A proline in a surface loop, flanked by a phenylalanine and a glycine, was the most distinctive residue of this site on a CENP-V/GFA domain-containing protein from Actinomycetes. The starting design, a helical minibinder of 63 residues, was modelled with its first and third helices against that proline.

Target sequence: MSKYQGHCACGAVTYGFDDDPSFVANCHCTDCKRASGGEMATFALVSESDFTVKGETRSFPYPKNTETCAGNGLDRVFCVTCGSRVYTNNLADFPGGVFVQEGSLDGLDQWLPPQVEIFTWSRRPWMPALPVPQYDHGVPATADA

Starting binder sequence: QFSYEELVELAKSGKASFEELKELAKKRKENGLNYVGYLIFLSKKHGSKYRKYKDEILKELNQ

In silico complex, binder last:
Amino acid sequence: MSKYQGHCACGAVTYGFDDDPSFVANCHCTDCKRASGGEMATFALVSESDFTVKGETRSFPYPKNTETCAGNGLDRVFCVTCGSRVYTNNLADFPGGVFVQEGSLDGLDQWLPPQVEIFTWSRRPWMPALPVPQYDHGVPATADA
Amino acid sequence: QFSYEELVELAKSGKASFEELKELAKKRKENGLNYVGYLIFLSKKHGSKYRKYKDEILKELNQ
């Protein structure tokens, strides 16, 4: 049984991974808002070789967009039955990585608090900043993610 | 020698030499991509060898 487990809203898609994420971010970009239907998304970077997924999914490709976390391109993956966004893969900026949508993690004891906020230029004005590093776009080239 | 895509595949599989991993980091730096975070990401996957490579590369690139 994996240390971290999650599922889509209907349960048809399940996933697991064992290693702690490389980083966890709150992303305020407009693509994350549209993709989730929320005002931001929390996601965690894990290795795709550590990420096991079961169930039927479909991908939606996001082309290069430097104003959002799509960056140089990525695919957002959702359950074909319920539409829940569970993860993002084919990360042009982090080859070999998967962004796990934290909202799909099981259990309250598996919470992964964000260490950074990104694309804060599109943060809604009623949402206060967390006491973590803030970047108006992506994490800088030299920053520890 | 190796293209960027070839360097990425070597790095992902854990087969990149020190020089190949350094070249990948340099290419990412030159193109404004996060190279520090990516080296950390790779080192978590591939253990102590890549961790040592990461530390030396970052020292050389004046991180």
């Amino acid at each position: 049984m994996s240390k971290y487990q999650g599922h889509c809203a209907c349960g048809a898609v399940t996933y697991g991974f064992d290693d702690d994420p490389s980083f966890v971010a709150n992303c305020h970009c407009t693509d994350c808002k549209r993709a989730s239907g929320g005002e931001m998304a929390t996601f965690a970077l894990v290795s795709e070789s550590d990420f096991t997924v079961k169930g039927e999914t479909r991908s939606f490709p996001y082309p290069k967009n430097t104003e959002t976390c799509a960056g140089n391109g990525l695919d957002r993956v959702f359950c074909v039955t319920c539409g829940s966004r569970v993860y993002t893969n084919n990360l042009a900026d982090f080859p070999g990585g998967v962004f796990v949508q934290e909202g799909s993690l099981d259990g309250l004891d598996q919470w992964l608090p964000p260490q950074v906020e990104i694309f804060t230029w599109s943060r809604r004005p009623w949402m206060p900043a967390l006491p973590v590093p803030q970047y108006d776009h992506g994490v800088p080239a030299t920053a520890d993610a | 020698q190796f293209s960027y895509e070839e360097l990425v595949e070597l790095a992902k599989s854990g087969k990149a030499s020190f020089e190949e991993l350094k070249e990948l980091a340099k290419k990412r730096k030159e193109n404004g991509l996060n190279y520090v975070g990516y080296l950390i990401f790779l080192s978590k996957k591939h253990g102590s060898k890549y961790r040592k490579y990461k530390d030396e590369i970052l020292k050389e690139l004046n991180q």

All structures and all effects of sequence changes were computed predictions, not measurements.

## Variant 1

L33M and N34I altered the binder loop preceding helix 3. Leu33 had grazed target Asn72, Asp93 and Ala141, while Asn34 had packed on Ala141 and hydrogen-bonded to the backbones of Pro140 and Ala143. In this binder, the pair was predicted to reduce binding sharply. No reliable complex emerged, but an isoleucine side chain cannot form hydrogen bonds, which may have contributed.

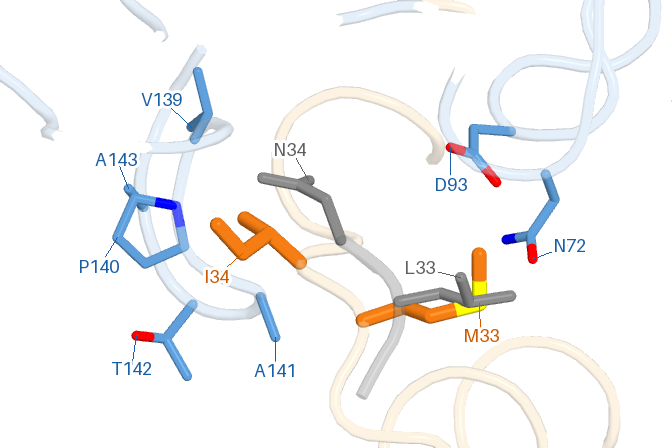
L33M and N34I overlaid on the earlier pose near target Asp93, Pro140 and Ala143, with old side chains gray, new ones orange and target residues blue. Dashes in these pictures mark polar contacts in a single prediction; only those that persist from model to model count as bonds in the text.

## Variant 2

L33A shortened the same lightly engaged leucine, and V36D replaced a helix 3 valine that had rested on target Thr142 and Ala143. In terms of predicted binding, this was a long step backward from the starting design. The pose was uncertain, though placing a carboxylate at a packing contact plausibly carried a desolvation cost.

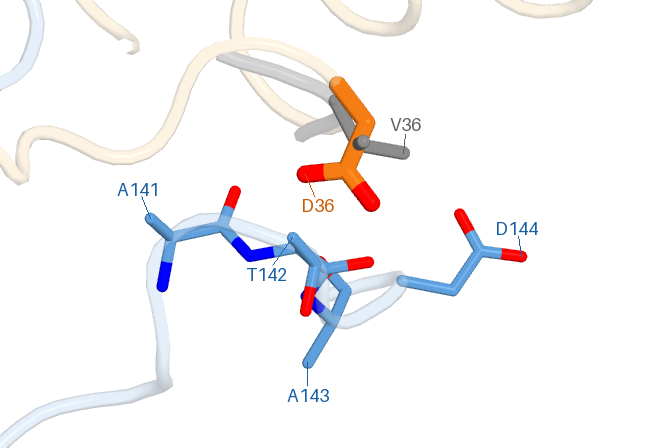
V36D overlaid on the earlier pose, beside target Thr142, Ala143 and Asp144.

## Variant 3

R28M removed a helix 2 arginine that had hydrogen-bonded to the backbone of target Asp93, and L33K replaced the leucine grazing that residue. Swapped into the starting design, they were predicted to impair binding severely. The binder could not be placed with confidence, perhaps because methionine lacks arginine's hydrogen-bond donors.

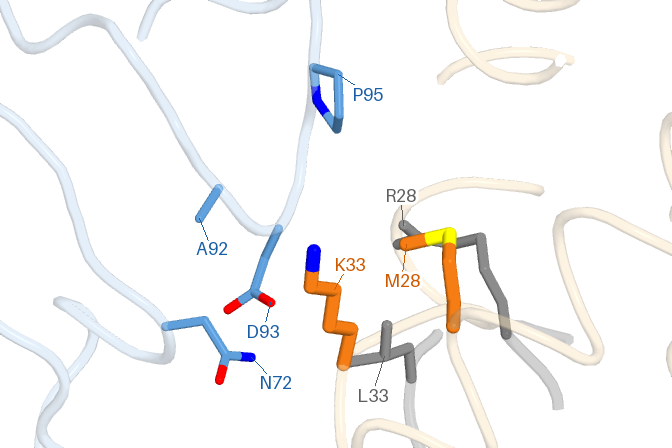
R28M and L33K near target Asn72, Asp93 and Pro95.

## Variant 4

V8I enlarged a helix 1 valine lying on the target's distinctive proline, Pro95. With it came L33P at the loop leucine and V36R opposite target Thr142 and Ala143. With these present, the binder's hold was expected to loosen greatly. No dependable pose was found; proline may have distorted the loop, or arginine crowded the interface.

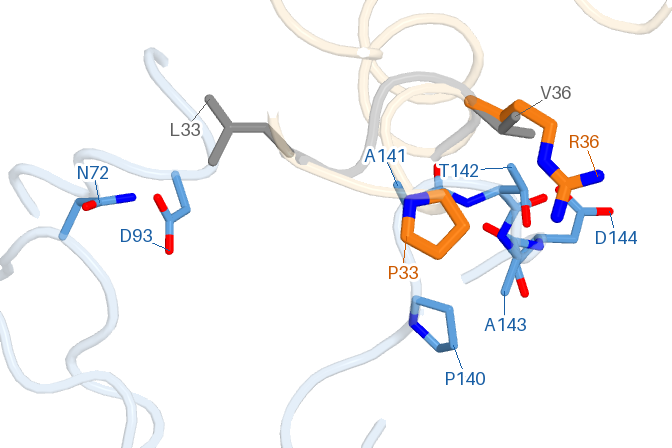
L33P and V36R overlaid on the earlier pose, near target Asn72, Asp93, Thr142 and Ala143.

## Variant 5

K12R changed a helix 1 lysine packed against target Pro95 and Gly96, and K44H a helix 3 lysine that had brushed Pro21 and Ser22. Computed affinity fell far below that of the starting design. Without a trustworthy pose, the contacts offered no explanation.

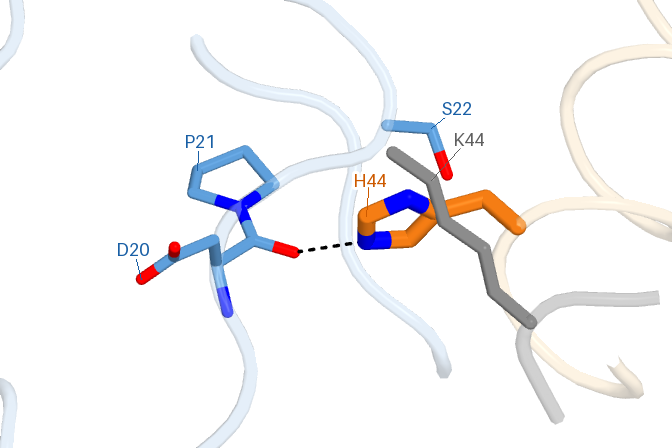
K44H beside target Asp20, Pro21 and Ser22.

## Variant 6

K12I and K44Y replaced the same two lysines, while F2K changed a residue with no steady contact. In this binder, the substitutions were predicted to boost binding, and the variant became the working design, the basis for further changes.

Ile12 kept the contact with target Pro95 and Gly96, and Tyr44 packed on Pro21 and Ser22. Binder Lys45 gained packing and a hydrogen bond at target Ser47. Binder Asn34 exchanged its bond to the backbone of target Ala143 for one to Val139, and binder Tyr35 lost its backbone bond to Ala141. Nonpolar isoleucine plausibly suited the proline ring better than lysine, although its contribution was not isolated.

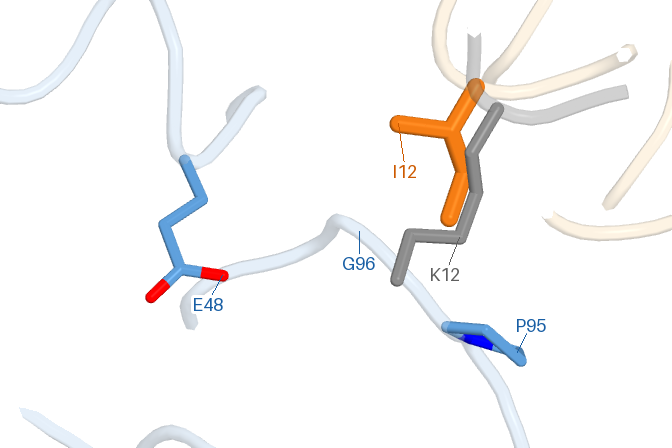
K12I beside target Glu48, Pro95 and Gly96.

## Variant 7

R28N shortened the side chain bonded to target Asp93, and V36L and Y44F altered those facing Thr142 and Ser22, respectively. F41V removed a helix 3 ring that had covered target Leu45, Ser47, Gly96 and Gly97. For modelled binding, this was a major setback from the working design. No convincing complex formed, possibly because Asn28 and Val41 were too short to reach the former partners.

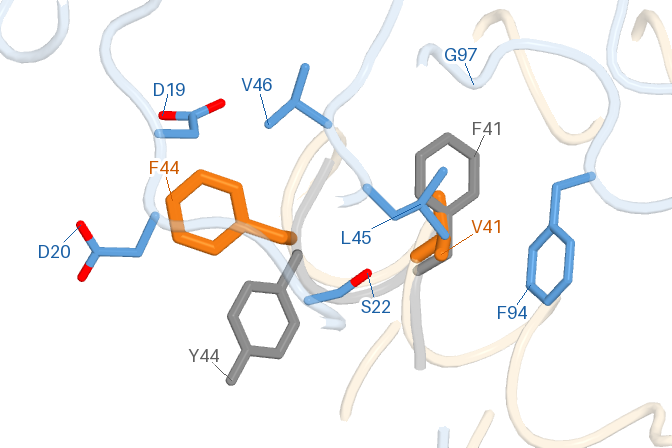
F41V and Y44F overlaid on the earlier pose, near target Ser22, Leu45, Phe94 and Gly97.

## Variant 8

S13E changed a helix 1 serine with no lasting contact, and Y35H a helix 3 tyrosine that had leaned on target Ala141 and Thr142. Introduced into the working design, they were predicted to strengthen binding, and both were carried forward. Glu13 made no steady contact and His35 only skimmed target Ala141, so the contacts did not explain the gain.

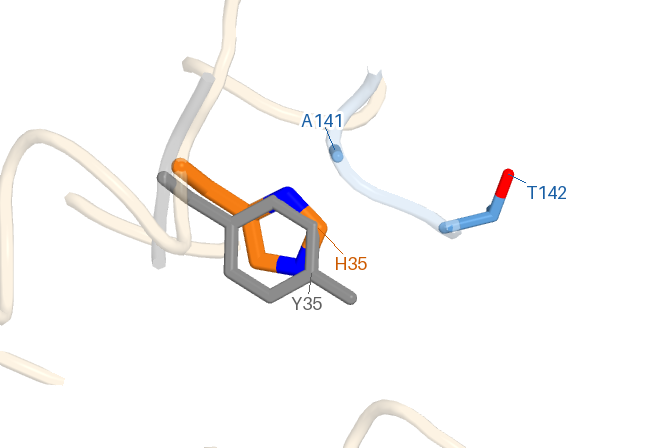
Y35H beside target Ala141 and Thr142.

## Variant 9

L33Y replaced the leucine grazing target Asn72 and Asp93, and Y44K restored lysine where tyrosine had packed on Pro21 and Ser22. E20D and S48P changed noncontacting positions in helices 2 and 4. With all four present, the binder's hold was expected to tighten, and this became the working design.

Tyr33 now packed on target Asn72 and Asp93, while Lys44 lay against Ser22 and hydrogen-bonded to its backbone. A broad ring with a polar tip may have suited the polar loop residues, and a flexible amine the exposed backbone, but the credit could not be divided.

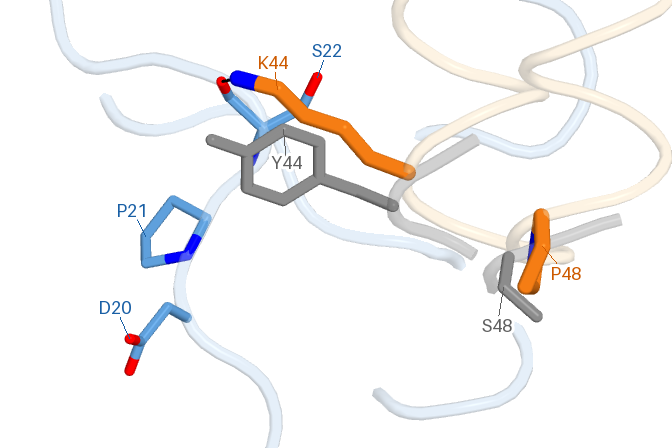
Y44K and S48P, shown with target Asp20, Pro21 and Ser22.

## Variant 10

I12W enlarged the residue on target Pro95 and Gly96, and K45L removed a helix 3 lysine hydrogen-bonded to Ser47 and Ser49. G32N changed a noncontacting loop glycine, and H35S the histidine skimming target Ala141. Predicted affinity dropped steeply relative to the working design. The pose was unresolved; crowding at the proline and loss of the serine bonds were both plausible causes.

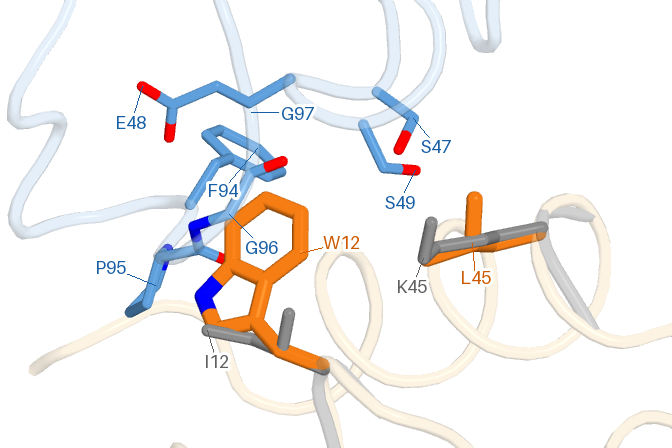
I12W and K45L overlaid on the earlier pose, near target Ser47, Ser49, Pro95 and Gly96.

## Variant 11

R28M removed the arginine bonded to target Asp93, Y33L the ring on Asn72 and Asp93, and K52R a helix 4 lysine without steady contact. In this binder, the set was predicted to weaken binding greatly.

Met28 packed on target Pro95, which binder Ile12 no longer did, and Leu33 retained only Asn72. Binder Asn34 left target Val139 and Ala141 for Asp93, while binder Phe41 reached Ser22. Losing the arginine's hydrogen bond may have let the interface slip into a poorer arrangement.

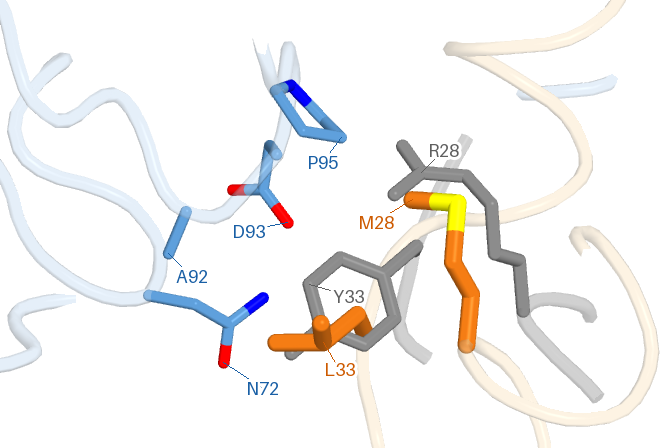
R28M and Y33L near target Asn72, Asp93 and Pro95.

## Variant 12

G37D replaced a helix 3 glycine in slight contact with target Phe94. G32Q, I40F and N62D changed residues that had no steady contact in the working design. In terms of computed binding, the variant was a large step backward. Asp37 packed on target Phe94 and Phe40 on Ala145, but binder Lys44 lost its bond to Ser22. Pressing a charge against an aromatic ring may have cost more than the added packing returned.

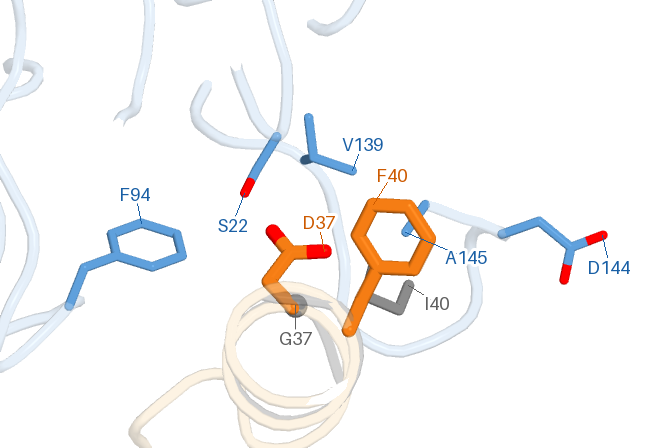
G37D and I40F near target Ser22, Phe94 and Ala145.

## Variant 13

R28K kept a positive charge at the position bonded to target Asp93, and G32Q again replaced the noncontacting glycine. Placed in the working design, the pair was predicted to impair binding heavily, and no credible pose remained. Lysine may have lacked arginine's reach and geometry, or the loop may have needed a backbone conformation that favors glycine.

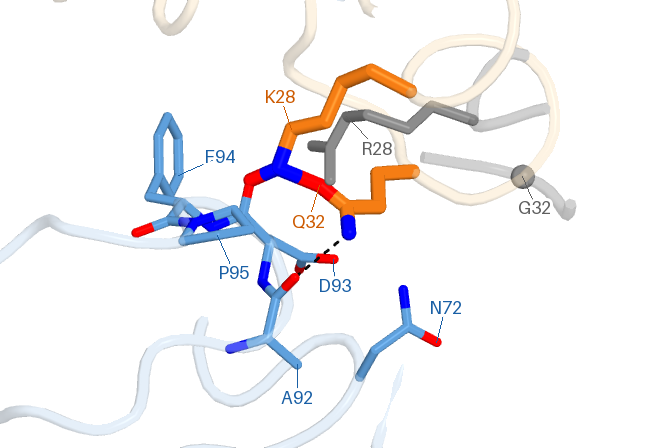
R28K and G32Q near target Asn72, Asp93 and Phe94.

## Variant 14

I12V trimmed the side chain on target Pro95 and Gly96, and V36W enlarged a valine that by then rested on Ala141. With both present, the modelled hold loosened markedly. Val12 kept the same partners, and Trp36 spread over target Ala141, Thr142 and Ala143, bonding to the backbone of the last. Binder Asn34, however, lost Val139 and Ala141, suggesting that the indole made its contacts at a neighbor's expense.

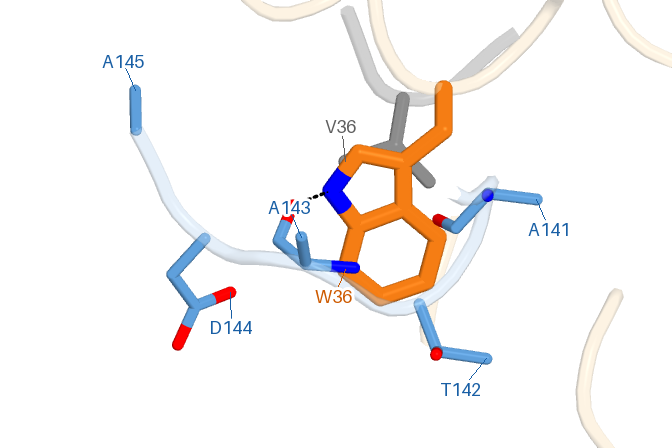
V36W along target Ala141 to Ala145.

## Variant 15

V8L lengthened the valine on target Pro95, and I40H replaced a helix 3 residue with no steady partner. Predicted affinity decreased relative to the working design, though not drastically. Leu8 stayed on the proline, and His40 bonded to the backbone of target Ser22 while binder Lys44 lost its bond there. Binder Ile12 also lost target Gly96, and binder Asn34 lost Ala141. One hydrogen bond had apparently been traded for another as packing eroded.

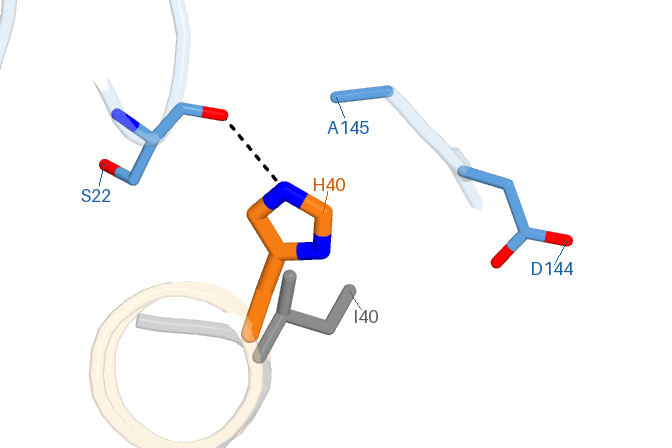
I40H near target Ser22, Asp144 and Ala145.

## Variant 16

R28K altered the arginine at target Asp93, and F41M replaced the ring seated among target Leu45, Ser47, Phe94, Gly96 and Gly97. In this binder, the two were predicted to reduce binding severely. No reliable pose was obtained. Flexible methionine may have been a poor substitute for a flat ring, although Lys28 could also have been responsible.

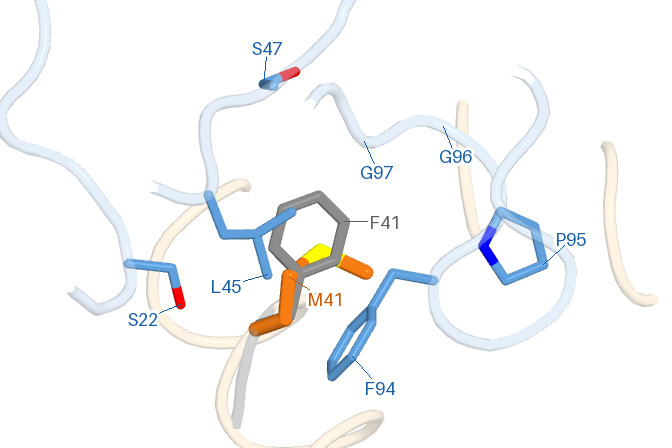
F41M overlaid on the earlier pose, among target Leu45, Ser47, Phe94, Gly96 and Gly97.

## Variant 17

Y4Q changed a helix 1 tyrosine at the fringe of target Pro95, and I12V the isoleucine packed on it. Y33W enlarged the ring on target Asn72 and Asp93, and K44F removed the amine bonded to Ser22. For predicted binding, this was a substantial retreat from the working design. The binder's placement was uncertain, and no single cause could be assigned.

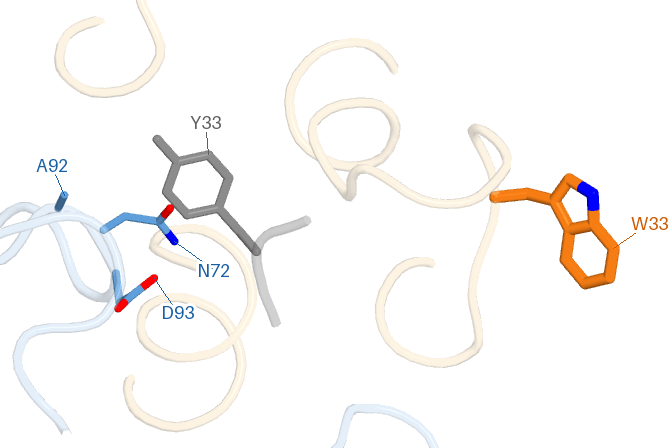
Y33W overlaid on the earlier pose, beside target Asn72, Ala92 and Asp93.

## Variant 18

V8Y and I12S replaced both branched helix 1 residues lying on target Pro95. Swapped into the working design, they were predicted to weaken binding profoundly. No settled pose appeared; tyrosine was perhaps too bulky, and serine too small and polar, to cover the proline.

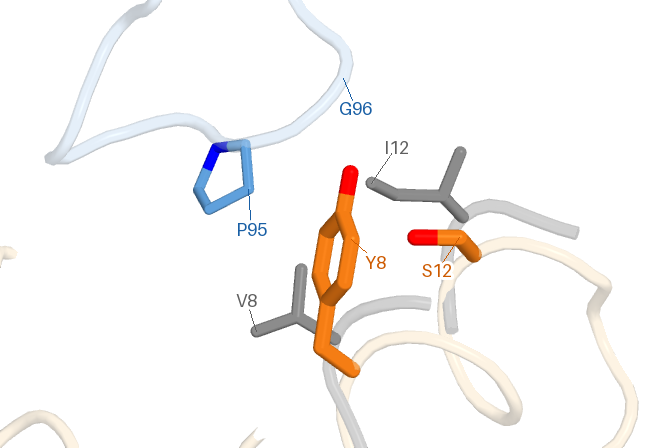
V8Y and I12S beside target Pro95 and Gly96.

## Variant 19

R28M and Y33L again replaced the arginine and tyrosine that met target Asp93, this time without K52R. With this pair present, the binder's hold was expected to loosen greatly. Met28 again took up target Pro95 as binder Ile12 lost it, and binder Asn34 moved from Val139 and Ala141 to Asp93. Leu33 packed on target Asn72 and Ala92, and the backbone of binder Gly32 bonded to Asn72. The loss therefore did not require K52R. Since earlier working designs had carried Leu33, R28M seemed the likelier cause of the rearrangement.

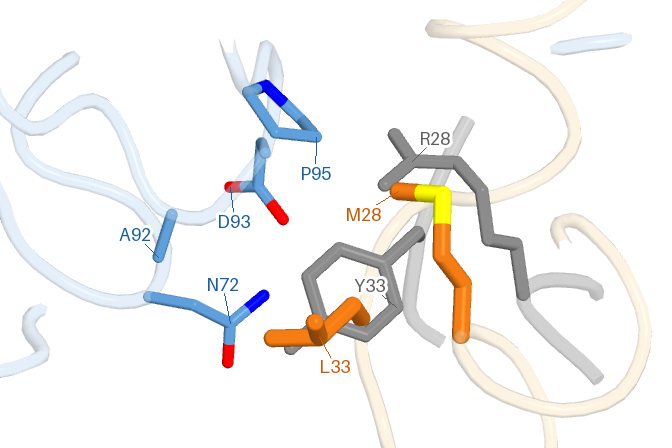
R28M and Y33L with target Asn72, Ala92, Asp93 and Pro95.

## The resulting interface

Variant 9 was the best design overall, with a confidently modelled interface and far better predicted binding than the start. It carried F2K, K12I, S13E, E20D, L33Y, Y35H and S48P, with position 44 returned to lysine.

Final binder sequence: QKSYEELVELAIEGKASFEDLKELAKKRKENGYNHVGYLIFLSKKHGPKYRKYKDEILKELNQ

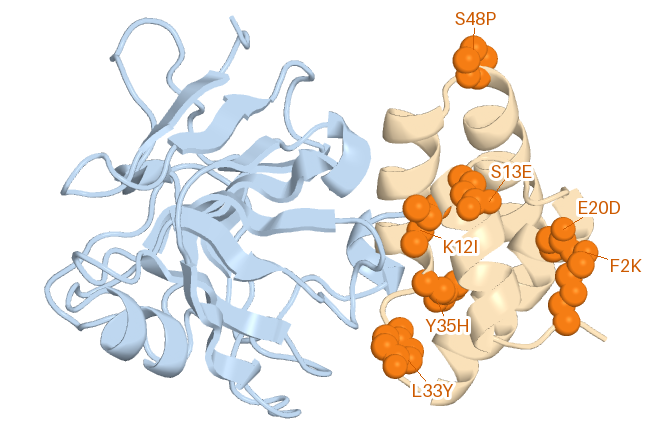
The whole final complex, with the target pale blue, the binder pale orange and side chains that differ from the start as orange spheres.

Because substitutions always came in groups, the preferences of individual positions remained inferences. The predictions favored a close nonpolar cover for target Pro95 and its neighbors. On the binder, this meant branched Val8 and Ile12 on the proline, Tyr38 packing on Phe94 and Pro95 and bonding to the proline's backbone, and aromatic Phe41 bridging that loop and the strand bearing Leu45.

Around this center they favored hydrogen-bond donors: binder Arg28, Asn34 and Lys44 for the backbones of target Asp93, Val139 and Ser22, respectively, and binder Lys45 for Ser47 and Ser49. A tyrosine at binder position 33 against target Asn72 and Asp93, and a compact valine at 36 against Ala141, completed the interface.

The predictions disfavored variants that replaced binder Arg28, even with lysine, gave up Phe41 or the glycines at 32 and 37, put large rings at 8 or 12, or added bulk or charge at 36. New contacts at the rim brought no predicted benefit when established hydrogen bonds were lost at Asn34 or Lys44 of this design.